Variants of a nanobody against human CHCHD7

The target was human coiled-coil-helix-coiled-coil-helix domain-containing protein 7 (CHCHD7): MPSVTQRLRDPDINPCLSESDASTRCLDENNYDRERCSTYFLRYKNCRRFWNSIVMQRRKNGVKPFMPTAAERDEILRAVGNMPY

The starting binder was a 122-residue nanobody: EVQLVESGGGLVQPGRSLTLSCAASGFTFSSYYMGWYRQAPGKQRELVALISSGSTHYADSVKGRFTISRDNAKNSIYLQMNSLRPEDTALYYCAKPEYNWDQFDEKGMDYWGQGTQVTVSS

Structure prediction before any mutation:
Amino acid sequence: MPSVTQRLRDPDINPCLSESDASTRCLDENNYDRERCSTYFLRYKNCRRFWNSIVMQRRKNGVKPFMPTAAERDEILRAVGNMPY
Amino acid sequence: EVQLVESGGGLVQPGRSLTLSCAASGFTFSSYYMGWYRQAPGKQRELVALISSGSTHYADSVKGRFTISRDNAKNSIYLQMNSLRPEDTALYYCAKPEYNWDQFDEKGMDYWGQGTQVTVSS
Repeated sequence: MPSVTQRLRDPDINPCLSESDASTRCLDENNYDRERCSTYFLRYKNCRRFWNSIVMQRRKNGVKPFMPTAAERDEILRAVGNMPY
Repeated sequence: EVQLVESGGGLVQPGRSLTLSCAASGFTFSSYYMGWYRQAPGKQRELVALISSGSTHYADSVKGRFTISRDNAKNSIYLQMNSLRPEDTALYYCAKPEYNWDQFDEKGMDYWGQGTQVTVSS
């Protein structure tokens, strides 16, 4: 069985991996100066907010899995047209 | 309202043991992963241990010495700390994410307790 950390790194489970990794890279490159990385934190927060809204819609409509897979999320983002985060 | 309340910290000698508790309320406890973090003076807050419904993860510095557990009936997680060392001295926090699919690092944890102090000193 994969560990909990491996599961949370699974792109089918976590939609915001690249945004999280980008904010971490920013902190590492800027001596952990959080103010210099505020744009990355905002993108990460907005990513989380957006995908939670999709999860809530799918729960309401009975569509499983409630968190869309990575392939399904690519389709949703293409349909939106503009990056929502 | 999400609340996380840590307890069980104290002053202990090296080699001794402590058990920390975190009582949680305001959310569906059993469906969230939760974690223990610690922050020593002048250092960044770091992950100590993480627990989900069926698995655990530990920082390398505590593996083999610390054990995280949960009791869904009491809405609590615990940290059993054995073989304590001076470098384990820190303020220990319980934390949970807003969304149970989120990352386990500090940025992904949205709710934090006020912390319980552990001091390991002779």

The site spanned several target helices and adjoining loops, and the nanobody met it mainly through CDR3 (numbering is sequential along each chain, with no antibody scheme). The target's Arg48 lay against binder Tyr99 and Trp101 and formed salt bridges with binder Asp102 and Asp110. Binder Lys107 rested on the target's Phe41 and Tyr44, while binder His57 and Phe104 reached the N-terminal helix. All structures and binding outcomes here were computational estimates, and none was measured.

The first candidate carried T56S in CDR2, where the threonine had only grazed target Val4. With T56S, predicted binding came out about equal to that of the start, which remained the working design. The pose shifted and the serine found no lasting contact, suggesting that the lost methyl group had contributed little.

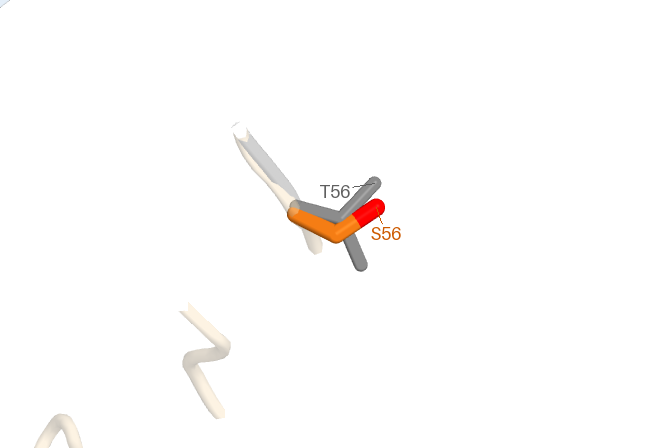
T56S is shown with the old side chain gray and the new one orange; target residues, blue in the close-ups, are too distant to appear here. Each close-up shows one of several predicted models, with close polar atoms joined by dashes; the text follows the consensus of the predictions, so the two can differ.

Q103L replaced a CDR3 glutamine that had just brushed target Leu8. Adding it was expected to make binding essentially no different, and it was not kept. In a shifted pose, the leucine packed against target Leu8 and Asn14, but binder Phe104 left Leu8 and binder Asp102 lost its salt bridge. Gains and losses may have cancelled.

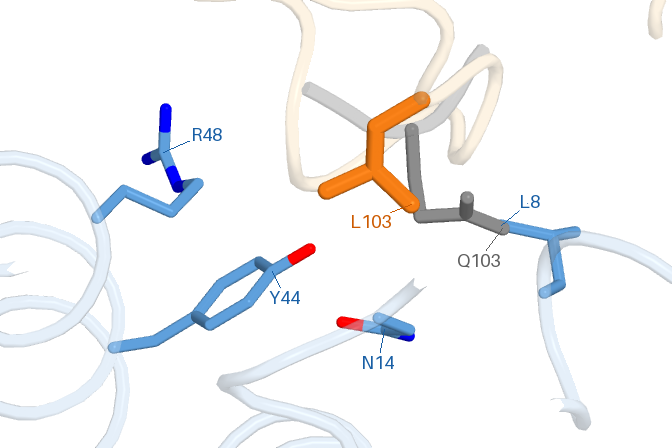
Q103L is shown with target Leu8, Asn14, Tyr44 and Arg48.

Q103Y put an aromatic ring in place of the same glutamine beside target Leu8. Computed affinity after Q103Y stood far above that of the start, and this became the working design. The tyrosine settled against Leu8, the pose shifted, and binder Phe104 gained the target loop at Ile13, Asn14 and Pro15. Since leucine had also reached Leu8, the benefit probably lay in how the ring helped seat its neighbor.

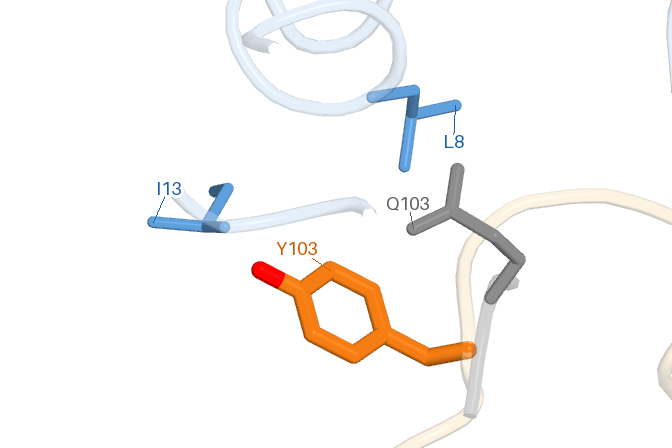
Q103Y is shown with target Leu8 and Ile13.

Y58V/F104S changed a CDR2 tyrosine that had skimmed target Val4, along with the phenylalanine now covering target Leu8 and the Ile13 to Pro15 loop. With this pair, modelled binding came out about equal to the working design's, and neither mutation was retained. Val58 made no steady contact, Ser104 hydrogen-bonded to target Tyr44, and binder Tyr33 picked up target Arg7. These contacts may have offset the lost packing, though the two mutations' effects could not be separated.

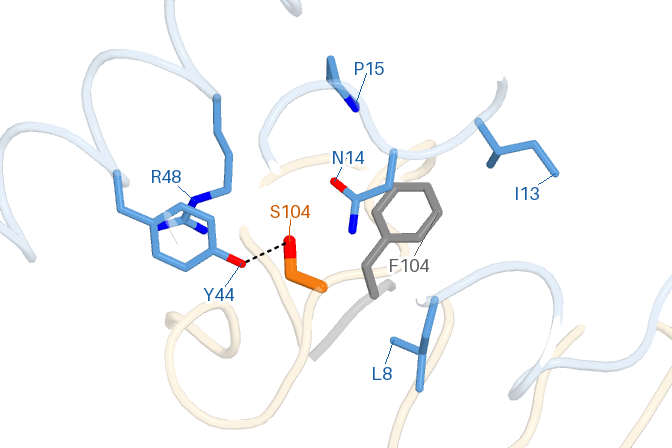
F104S is shown with target Leu8, Ile13, Asn14, Pro15 and Tyr44.

In H57V/Y99W, the CDR2 histidine had touched target Val4 and hydrogen-bonded to Arg7, while the tyrosine had lain along target Arg48, Arg49 and Asn52. Adding both was predicted to leave binding much the same, so the working design stayed. Val57 held only Val4, and Trp99 kept all the tyrosine's partners, suggesting that either ring could cover that stretch of helix.

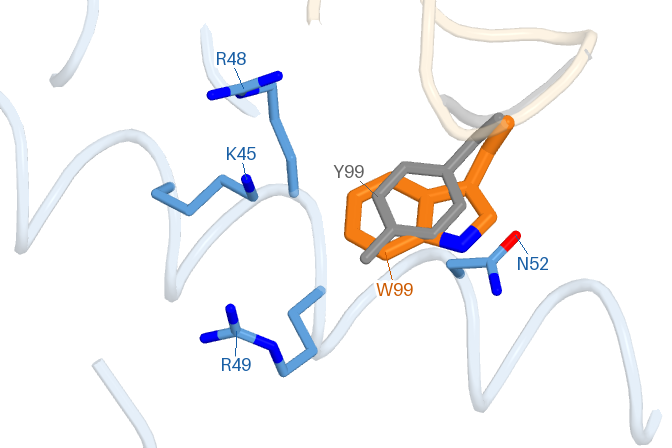
Y99W is shown with target Lys45, Arg48, Arg49 and Asn52.

H57D swapped that same histidine, next to target Val4 and Arg7, for an acid. Predicted affinity stood below that of the working design, and the mutation was dropped. The aspartate touched Val4 and hydrogen-bonded to its backbone but formed no salt bridge with Arg7, while binder Phe104 lost target Leu8 and Ile13. The cost may have come from partly burying an unpaired charge and unsettling CDR3.

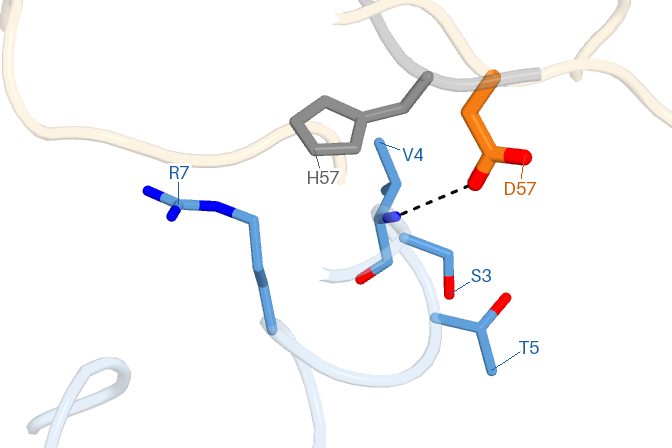
H57D is shown with target Ser3, Val4, Thr5 and Arg7.

H57L/K107L again replaced the histidine by target Val4 and Arg7, together with a CDR3 lysine that had hydrogen-bonded to target Ser20 and Thr24 and leaned on Phe41 and Tyr44. With both leucines, predicted binding came out stronger, and they joined Tyr103 in the working design. Leu57 packed against target Arg7, and Leu107 against target Ser23, Phe41 and Tyr44. Leucine plausibly suited that aromatic patch because it spared the cost of stripping water from a charge, but either mutation could have supplied the gain.

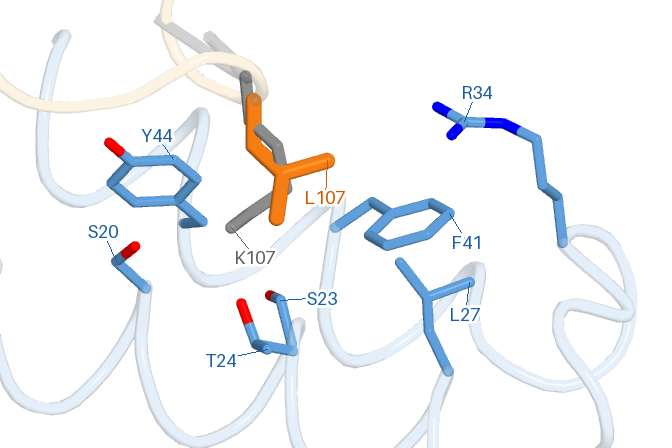
K107L is shown with target Ser20, Ser23, Thr24, Leu27, Phe41 and Tyr44.

W101M/L107K returned lysine to that patch and replaced a tryptophan that had touched target Pro15, Arg48, Trp51, Val55 and Met67 and hydrogen-bonded to Asn52. Adding the pair was expected to make binding far weaker, and it was set aside. In a shifted pose, Met101 retained only Arg48, Asn52 and Met67, Lys107 traded the leucine's packing for a hydrogen bond to target Thr24, and binder Asp102 switched its salt bridge from target Arg48 to Arg59. Methionine probably could not fill the indole's space, although the lysine may have shared the blame.

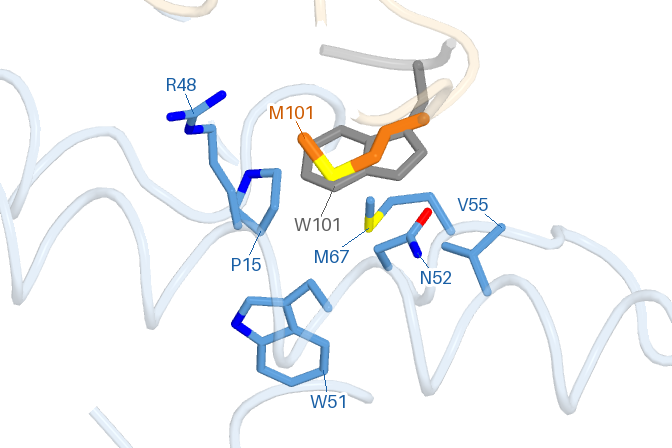
W101M is shown with target Pro15, Arg48, Trp51, Asn52, Val55 and Met67.

Y99N exchanged the ring lying along target Arg48, Arg49 and Asn52 for a short amide. Computed affinity stood far below that of the working design, which kept its tyrosine. No reliable pose emerged, so new contacts could not be read. Taken with the tolerance of tryptophan, this suggested that the position needed a broad face against the arginine side chains.

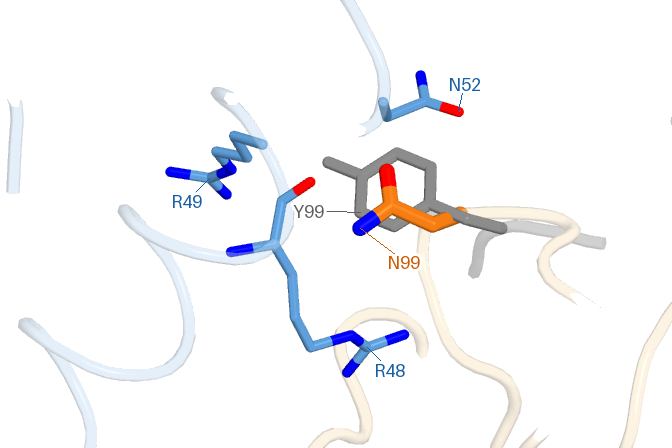
Y99N is shown with target Arg48, Arg49 and Asn52.

L107K/G108R replaced the leucine on target Ser23, Phe41 and Tyr44, and the adjacent glycine, whose backbone had hydrogen-bonded to target Arg48. With these mutations, modelled binding came out far weaker, and both were discarded. The binder could not be placed with confidence. Added positive charge near Arg48, or crowding where glycine had left room, might have been responsible.

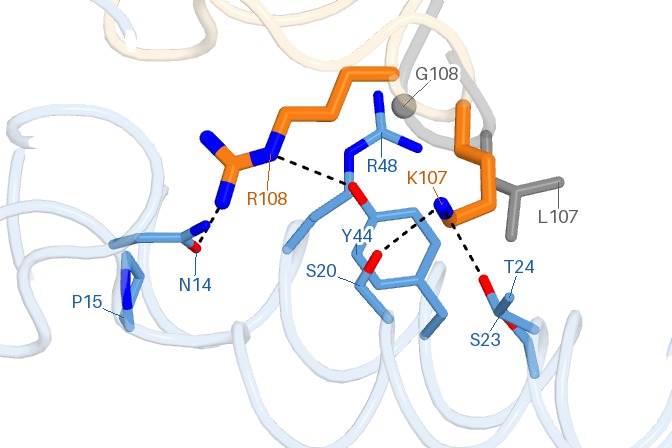
L107K/G108R is shown with target Ser20, Ser23, Thr24, Tyr44 and Arg48.

F104M substituted a flexible chain for the ring spanning target Leu8, Ile13, Asn14 and Pro15. Adding it was predicted to make binding much weaker, so phenylalanine stayed. The methionine reached only Leu8, and as the pose shifted, binder Trp101 lost its hydrogen bond and binder Asp102 its salt bridge. Serine had been tolerated here in an earlier background alongside Y58V, so this wider disturbance seemed a likelier cause than loss of the ring alone.

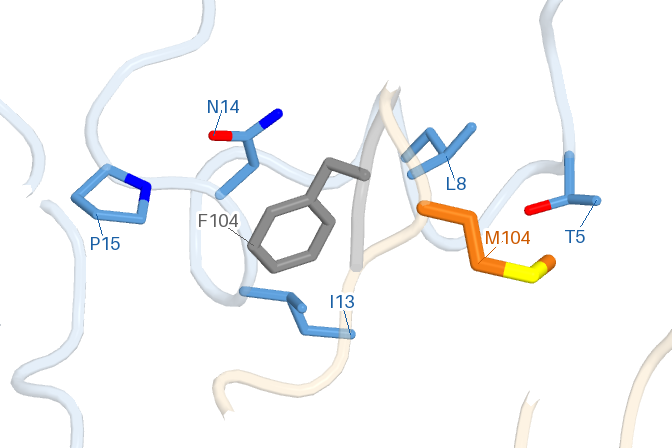
F104M is shown with target Thr5, Leu8, Ile13, Asn14 and Pro15.

N100D altered a CDR3 asparagine that had no consistent partner on the target. Predicted affinity after N100D stood above that of the working design, and the mutation was carried forward. The aspartate formed a salt bridge with target Arg59. Being nearly the same shape as asparagine, it probably added this attraction without disturbing the aromatic residues on either side.

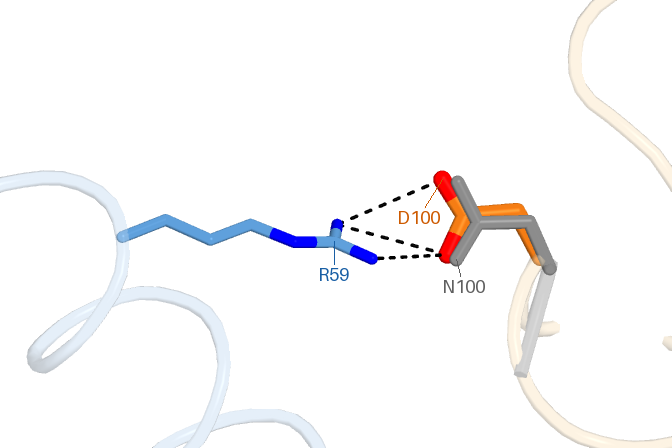
N100D is shown with target Arg59.

D105I removed a CDR3 aspartate that had hydrogen-bonded to target Ser20 and Tyr44. With isoleucine, computed binding came out far weaker, and the working design was unchanged. The new side chain still touched Tyr44 but could not accept hydrogen bonds, and binder Leu57 and Phe104 lost target Arg7 and Leu8, respectively. The target's hydroxyl groups apparently needed a polar partner here.

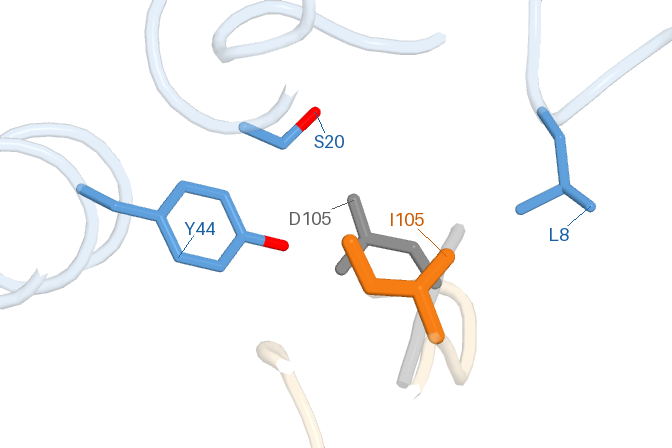
D105I is shown with target Leu8, Ser20 and Tyr44.

F104R placed a positive charge where the phenylalanine had covered target Leu8 and the Ile13 to Pro15 loop. Adding it was expected to make binding far weaker, and it was not adopted. The arginine lay against target Asn14 and hydrogen-bonded to Tyr44 and the Pro15 backbone, but gave up Leu8 and Ile13, while binder Asp105 lost its bond to target Ser20. The tolerated serine had also bonded to Tyr44, so arginine's length and charge were probably more troublesome than polarity itself.

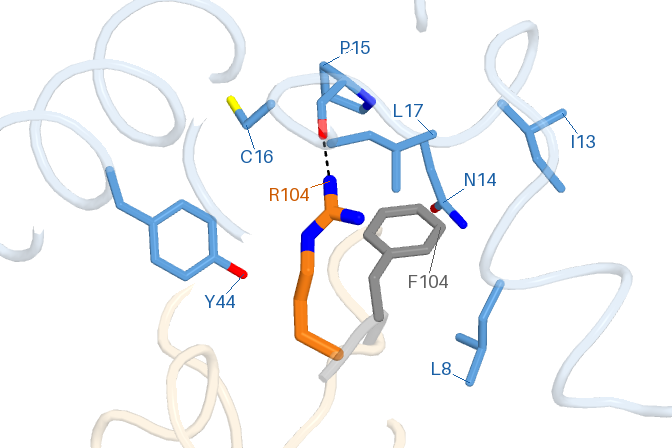
F104R is shown with target Leu8, Ile13, Asn14, Pro15 and Tyr44.

The best design overall carried H57L/N100D/Q103Y/K107L, had a confidently modelled interface, and was predicted to bind far more strongly than the start: EVQLVESGGGLVQPGRSLTLSCAASGFTFSSYYMGWYRQAPGKQRELVALISSGSTLYADSVKGRFTISRDNAKNSIYLQMNSLRPEDTALYYCAKPEYDWDYFDELGMDYWGQGTQVTVSS

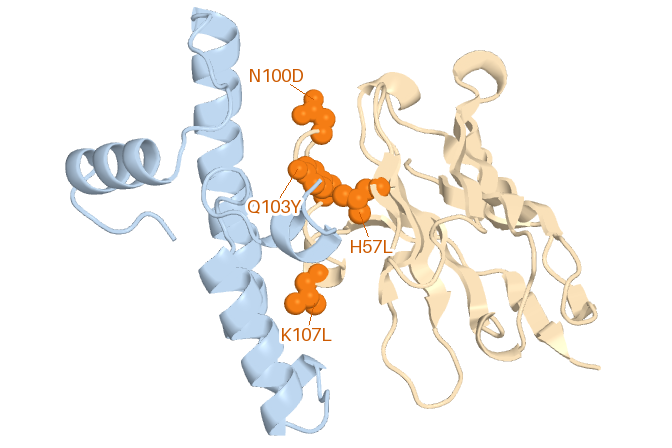
The final complex is shown with the target pale blue, the binder pale orange, and the H57L/N100D/Q103Y/K107L side chains as orange spheres.

Against this target, the predictions favored a CDR3 that mixed aromatic and acidic residues. The binder's rings supplied most of the packing: Tyr99 along target Arg48 and Arg49, Trp101 among target Pro15, Trp51 and Met67, Tyr103 on target Leu8, and Phe104 on the Ile13 to Pro15 loop. Its acids had specific partners, with Asp102 and Asp110 meeting target Arg48, Asp100 meeting Arg59, and Asp105 meeting the Ser20 and Tyr44 hydroxyls. Leucines at binder positions 57 and 107 were favored as a pair, and the Gly108 backbone gave a further hold on target Arg48.

The predictions disfavored a short amide at binder position 99, aspartate at 57, isoleucine at 105, and methionine or arginine at 104, although serine passed there in one pairing. They also disfavored lysine at 107 combined with either methionine at 101 or arginine at 108. New contacts generally paid off when the existing ones around target Arg48 and Leu8 stayed in place.